Engineer: The target is hydroxymyristoyl-ACP dehydratase from Rhodanobacteraceae: MNPVHAFTIDAGHPAFAGHFPGHPIAPGVLLLQHVADALRAVAGERMTGVPEAKFIQPLLPGESASVTLAGGEGRWKFTVARGSDVLVRGSVTGSAA

The starting minibinder is: MSPTIIINSFGYDDDLVSEDRLREIAERHGGVVLFEYTEDSVDVYRLQDDGTLLEVEQIYYNQ

Predicted starting complex, target first:
Amino acid sequence: MNPVHAFTIDAGHPAFAGHFPGHPIAPGVLLLQHVADALRAVAGERMTGVPEAKFIQPLLPGESASVTLAGGEGRWKFTVARGSDVLVRGSVTGSAA
Amino acid sequence: MSPTIIINSFGYDDDLVSEDRLREIAERHGGVVLFEYTEDSVDVYRLQDDGTLLEVEQIYYNQ
Repeated sequence: MNPVHAFTIDAGHPAFAGHFPGHPIAPGVLLLQHVADALRAVAGERMTGVPEAKFIQPLLPGESASVTLAGGEGRWKFTVARGSDVLVRGSVTGSAA
Repeated sequence: MSPTIIINSFGYDDDLVSEDRLREIAERHGGVVLFEYTEDSVDVYRLQDDGTLLEVEQIYYNQ
């Protein structure tokens, strides 16, 4: 069982106002920052690259999501999911922090 | 090493800034570059040495 990094982006987060008025969604940059946080927490690595990232479904204000990582030694596949719904999938590289 | 270009345009028309212009901007910054489309602009983020993504530029659509 791979470790899970859970997170919520508060509905009051300032990024929602400009992204997008009338239909706020979490920017992809915040989702990737949580992937970076997960990599540091799980493996003690800092994210050094994102060779692939596919943004499939948005995360809405106040929703909870989780990051799972698979791989090791600086080469990781990641999934950001809301329950069973995949939001972002891809790969990252890292190095020991 | 060539820059990594990541585009996020959830529900937004991502042809508002040409691919050639995005590549030129990414090459100027180097490293890993993320383009985040917003209502008025493409916000440009660069991956920092500490693993964080930092906004380095904004590109407004009506140019």

Analyst: All structures and binding effects here are computed predictions, not experimental findings.

Engineer: Is binding to the target worse or better with I6Y, Y12L and L47V?

Analyst: Far worse, by prediction. In the starting design, our reference, binder Ile6 rests against target Val50 and Phe55, binder Tyr12 against target Phe20, and binder Leu47 against target Met47 and Thr48. The candidate has no reliable placement, so its contacts are unknown. Tyrosine may be too bulky for position 6.

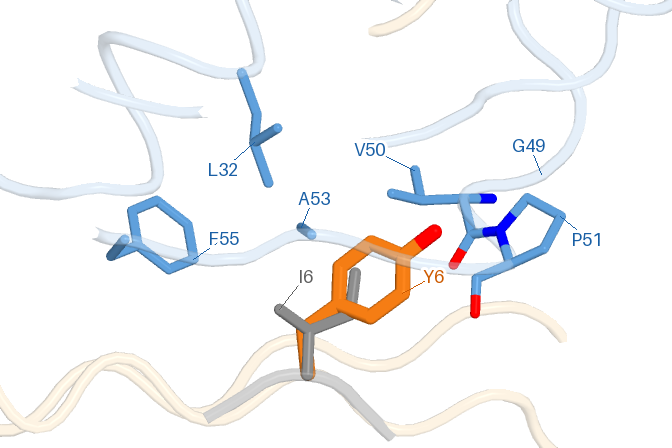
I6Y overlaid on the reference pose near target Val50 and Phe55, with the old side chain gray, the new one orange and target residues blue. Here and below, any dashes link polar atoms that lie close in one sampled model; a bond that most other predictions lack is treated as absent in the text.

Engineer: Would N8Q, E36N and G51T make the binder better?

Analyst: Probably not; it looks far worse, with no convincing bound arrangement. In the reference, binder Asn8 meets target Phe55, while binder Glu36, on the second strand, hydrogen-bonds to target His19 and the backbone of Gly28 and Val29. Backbone amides at the start of a helix suit a negative charge, which asparagine lacks.

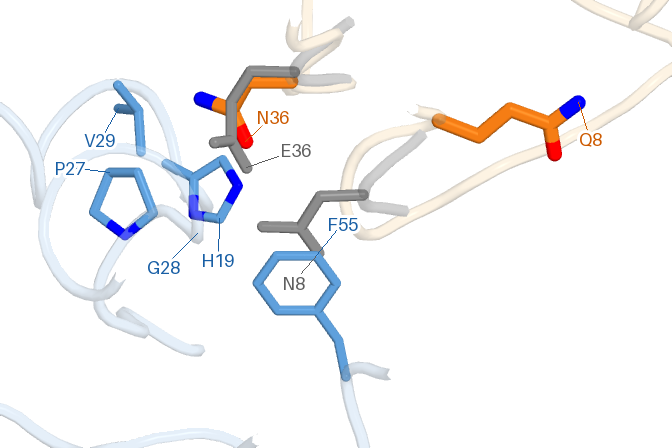
E36N and N8Q overlaid on the reference pose near target His19, Gly28, Val29 and Phe55.

Engineer: How would you describe the impact of E36L, E39T and G51Y on binding?

Analyst: Strongly negative, most likely, and the predicted placement is uncertain. Leucine cannot make the side-chain hydrogen bonds of binder Glu36. Tyrosine might also crowd target Gln33, Ala36 and Met47, which binder Gly51 grazes. Binder Glu39 bonds to target Gly18 backbone to backbone, something threonine could in principle preserve.

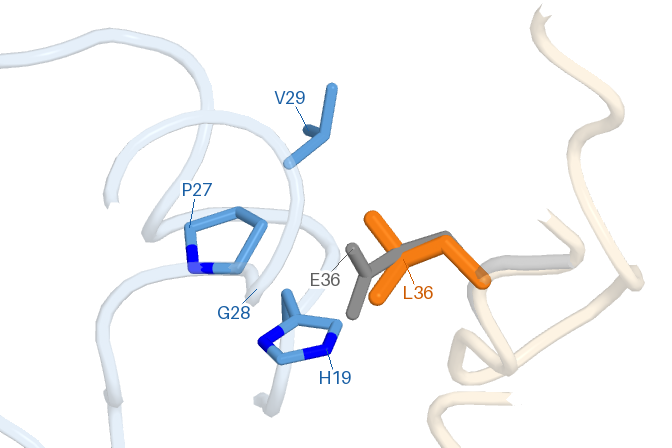
E36L overlaid on the reference pose beside target His19, Pro27, Gly28 and Val29.

Engineer: Is binding worse or better with V32L and L47P?

Analyst: Much worse in the prediction, which finds no dependable fit. Binder Val32 only brushes target Thr48, Gly49 and Val50, while binder Leu47 sits in the third strand against target Met47 and Thr48. Proline lacks a backbone amide hydrogen and may distort that strand, though V32L could contribute too.

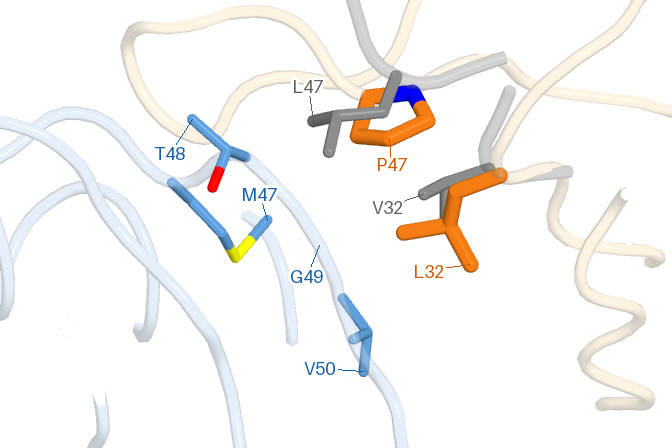
L47P and V32L overlaid on the reference pose along target Met47 through Val50.

Engineer: Would N8V, L47K and G51L improve the binder?

Analyst: Probably not; it looks far worse and cannot be placed with confidence. Lysine brings a charge where binder Leu47 offers nonpolar packing, valine removes the binder's amide beside target Phe55, and leucine adds bulk at position 51. Any of these could be responsible.

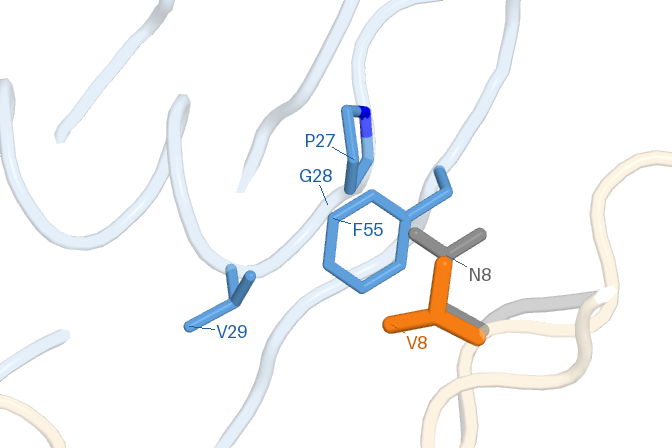
N8V overlaid on the reference pose near target Gly28 and Phe55.

Engineer: What impact do N8Q and F10L have on binding?

Analyst: Negative, the prediction suggests. Binder Gln8 makes no lasting contact, whereas Asn8 touches target Phe55. In the adjoining binder loop, Phe10 spans target Ile25, Phe55, Gln57 and Pro58, and leucine keeps only Ile25. Withdrawing from this largely nonpolar patch plausibly explains the decline.

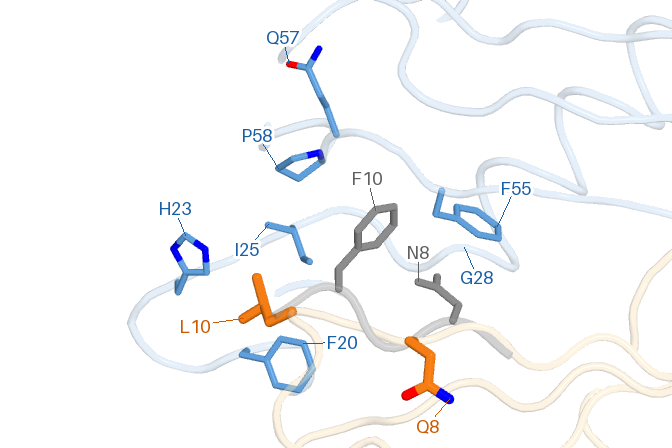
F10L and N8Q with target Ile25, Phe55, Gln57 and Pro58.

Engineer: Is binding worse or better with L34F, Y45L and D50G?

Analyst: Far worse, as modelled, with no trustworthy complex. Binder Leu34 and Tyr45 meet target Val29 from neighbouring strands, so enlarging one and shrinking the other may spoil their fit. Binder Asp50 bonds through its backbone to target Arg40, and glycine could loosen that loop.

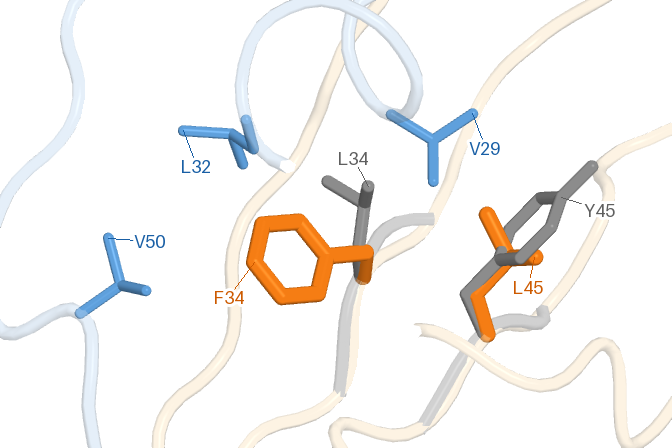
L34F and Y45L overlaid on the reference pose around target Val29 and Leu32.

Engineer: Would L34V and L53V make the binder better?

Analyst: Probably not; it looks much worse, and its position on the target is unresolved. Both binder leucines press against target Val29, and the one at 53, on the fourth strand, also reaches target Leu32. Valine is hydrophobic too, but may be too short to reach this helix.

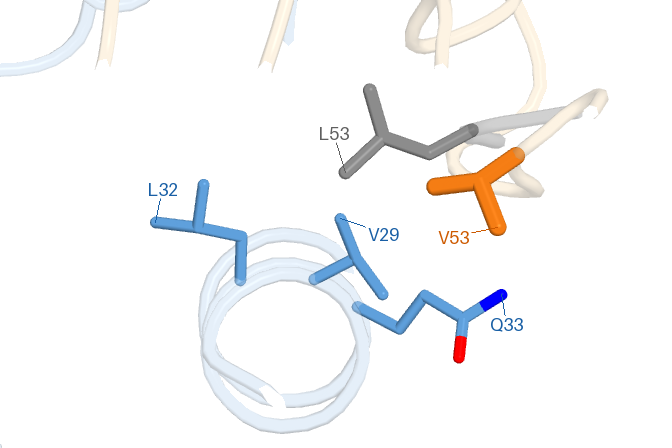
L53V beside target Val29, Leu32 and Gln33.

Engineer: How would you describe the impact of F10I and L53F?

Analyst: Positive, by prediction, and this candidate becomes the reference. Binder Ile10 keeps target Phe55, Gln57 and Pro58 and trades Ile25 for Ile56. Binder Phe53 covers target Val29 and Leu32 with a larger nonpolar surface, though the backbone bond to target Gln33 drops out.

Elsewhere, binder Thr4 and Ile6 pick up target Pro51 and Ala53, respectively. Binder Glu36 and Tyr37 lose their bonds to target His19, and binder Leu47 leaves target Met47. Better hydrophobic fit may outweigh those losses, but neither change can be credited alone.

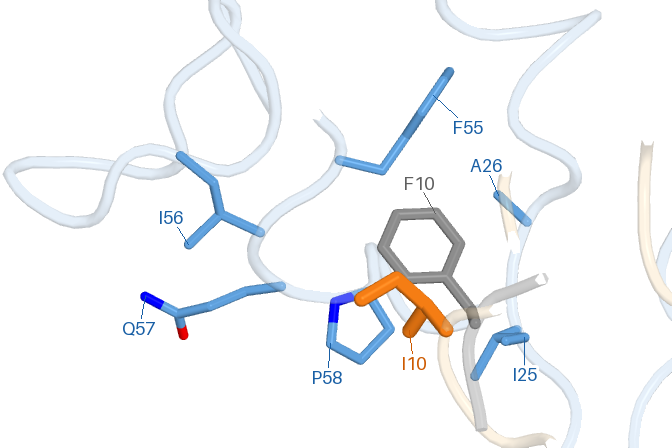
F10I with target Ile25, Phe55, Ile56, Gln57 and Pro58.

Engineer: Is binding worse or better with Y12L and E36S?

Analyst: It is predicted to be far worse. Binder Leu12 settles against target Phe20, which tyrosine only skims in this reference, and binder Val32 gains target Gly49. But binder Ser36 loses glutamate's packing against target Pro27 and its bonds to the Gly28 and Val29 backbone. Short, neutral serine seems a poor cap for that helix.

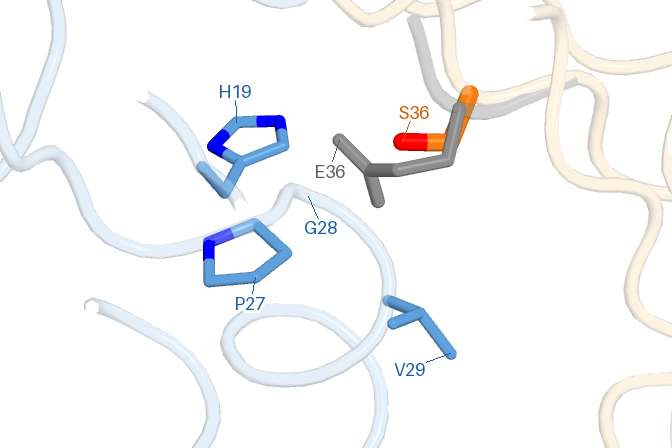
E36S near target His19, Pro27, Gly28 and Val29.

Engineer: Would G11L and Y12L make the binder better?

Analyst: Probably not; it looks worse. The new leucines at 11 and 12 reach target Ile25 and Phe20, where their predecessors contribute little, and binder Tyr37 regains its backbone bond to target His19. However, binder Ile10 loses target Phe55, and binder Ile6 loses target Ala53. Replacing glycine may reshape the loop at the expense of more valuable packing.

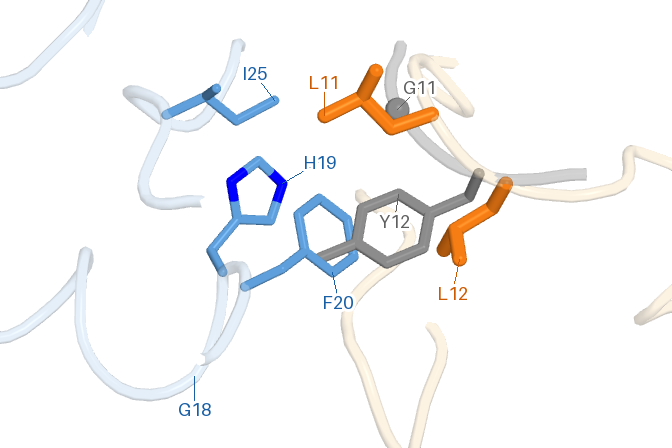
Y12L and G11L near target His19, Phe20 and Ile25.

Engineer: What is the impact of I10W and L34E on binding?

Analyst: Very negative, as computed, with no credible placement. Binder Leu34 lies against target Val29 and Phe55, a greasy setting where burying glutamate should be costly. Tryptophan may also overfill the space binder Ile10 occupies along target Phe55 through Pro58.

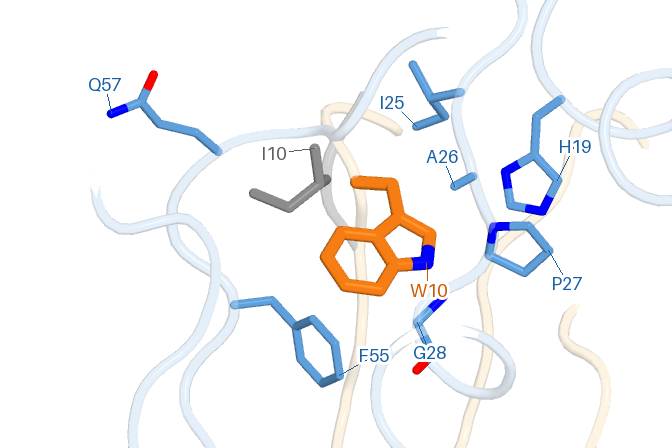
I10W overlaid on the reference pose near target Ile25, Phe55 and Gln57.

Engineer: Is binding worse or better with Y12A, E36D and Y37L?

Analyst: Better, by prediction, so these changes join the reference. Binder Asp36 keeps the charge and the bonds to the backbone of target Gly28 and Val29, and nestles against Gly28 as well as Pro27. Binder Ala12 makes firmer contact with target Phe20 than tyrosine does, and binder Leu37 bonds through its backbone to target His19, where tyrosine has no stable contact.

Binder Asn8, Leu34 and Leu47 also gain target Gly28, Leu32 and Met47, respectively. Smaller side chains may let the whole sheet sit closer, although their separate contributions are unknown.

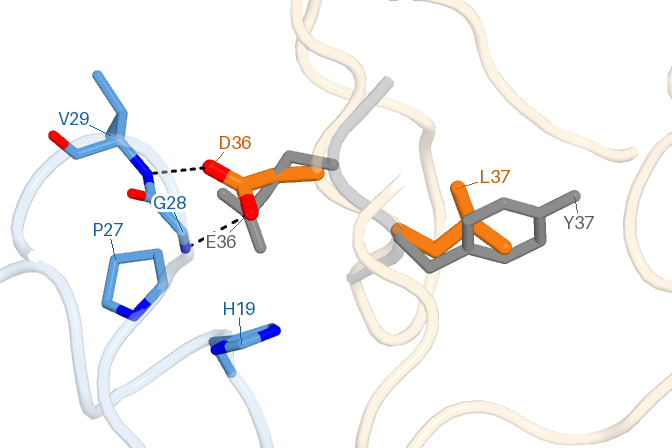
E36D and Y37L with target His19, Pro27, Gly28 and Val29.

Engineer: Would A12Y and V32M improve the binder?

Analyst: Probably not; it looks far worse. Binder positions 12 and 32 still touch target Phe20 and Val50, and new contacts appear with target Glu52, Gln57 and Phe20. Yet binder Leu37 and Glu39 lose their backbone bonds to target His19 and Gly18, and binder Asn8 leaves target Gly28. Either larger side chain might prop the binder away from that loop.

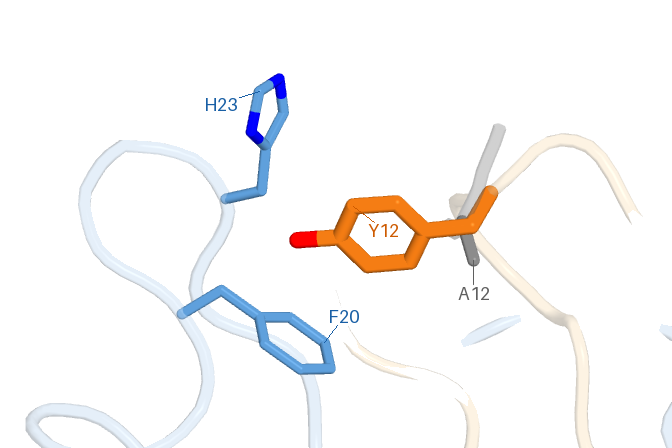
A12Y beside target Phe20 and His23.

Engineer: How would you describe the impact of G11L and D36S?

Analyst: Strongly negative, most likely, with no clear predicted binding position. Serine removes the binder carboxylate that caps target Gly28 and Val29, while leucine replaces a flexible binder glycine at the fringe of target Phe20 and Ile25. Both echo earlier losing candidates, but neither is isolated.

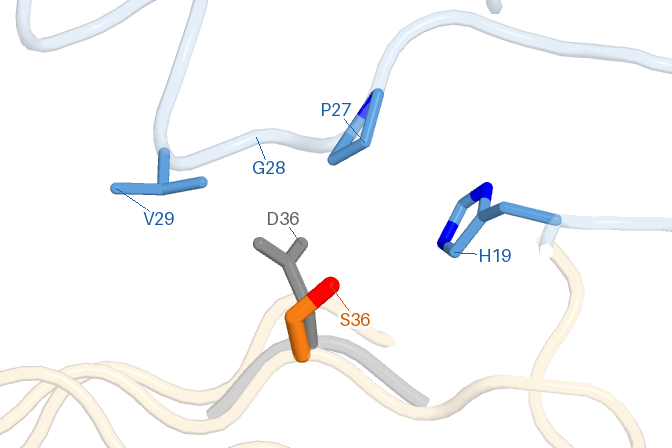
D36S near target Pro27, Gly28 and Val29.

Engineer: Is binding worse or better with I6M and D49R?

Analyst: Neither; predicted binding is about unchanged, and the reference stays. Binder Met6 reaches target Leu32 and Ala53 in addition to isoleucine's partner, Val50. The contacts do not explain why that brings no gain. Binder position 49 keeps its bond to target Arg46 despite the charge reversal, presumably because it uses its backbone.

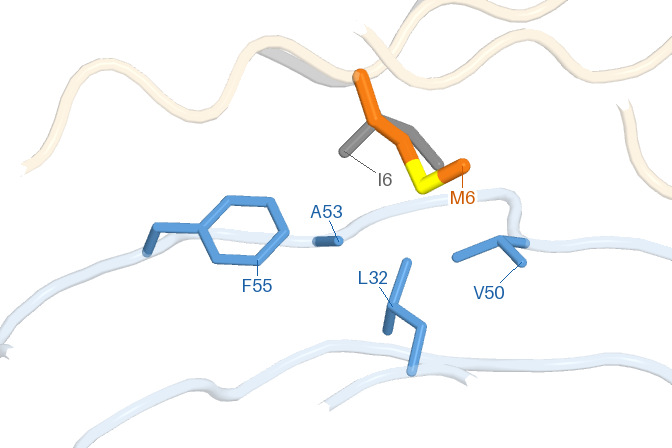
I6M with target Leu32, Val50, Ala53 and Phe55.

Engineer: Would G11K, L47A and D50A make the binder better?

Analyst: Probably not; it looks far worse, with no reliable docked position. Alanine is unlikely to match binder Leu47's reach across target Met47, Thr48 and Gly49. The other changes could disturb the binder loops facing target Phe20 and Arg40.

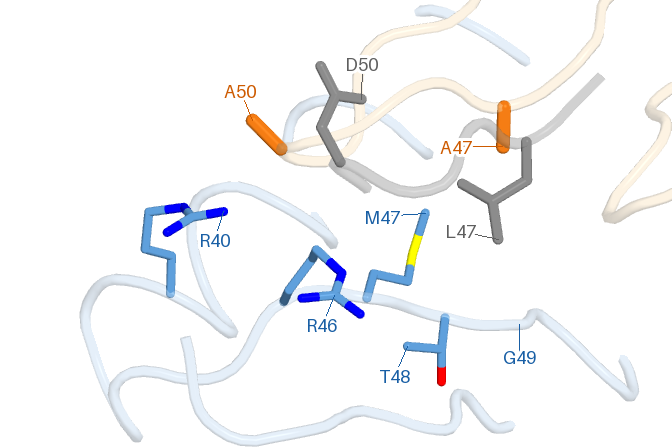
L47A and D50A near target Arg40, Met47, Thr48 and Gly49.

Engineer: Which design comes out best overall?

Analyst: The one carrying F10I, Y12A, E36D, Y37L and L53F. It is predicted to bind far better than the start, with a confidently modelled interface.

Its sequence is: MSPTIIINSIGADDDLVSEDRLREIAERHGGVVLFDLTEDSVDVYRLQDDGTFLEVEQIYYNQ

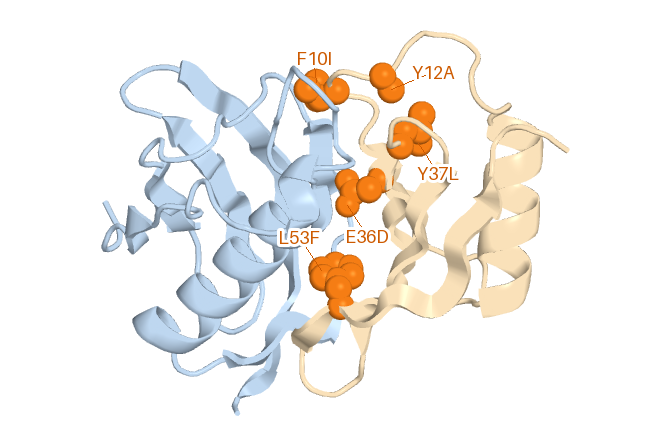
The whole final complex, with the target pale blue, the binder pale orange and side chains that differ from the start as orange spheres.

Engineer: What does this target want from a binder?

Analyst: The predictions favor an acid at binder position 36, aspartate in the best design, to cap the target helix at Gly28 and Val29. Around it they favor fitted hydrophobic side chains: binder Ile10 on target Phe55, Ile56 and Pro58, binder Leu34 and Phe53 on target Val29 and Leu32, and binder Leu47 along target Met47 through Gly49. Binder Asn8 and Tyr45 add packing on target Phe55 and Val29, respectively.

They also favor small residues at binder positions 11 and 12. Alanine at 12 may help the backbone of binder Leu37 and Glu39 reach target His19 and Gly18. At the other edge, the backbone of binder Asp49 and Asp50 holds target Arg46 and Arg40.

Because the changes come in groups, each preference is an inference. The candidates predicted to fare poorly suggest avoiding a neutral residue at binder position 36, charged or shortened side chains at 34 and 47, leucine or tryptophan at 10, and added bulk at the glycines at 11 and 51. Extra contacts alone do not ensure better predicted binding, especially when they cost backbone hydrogen bonds.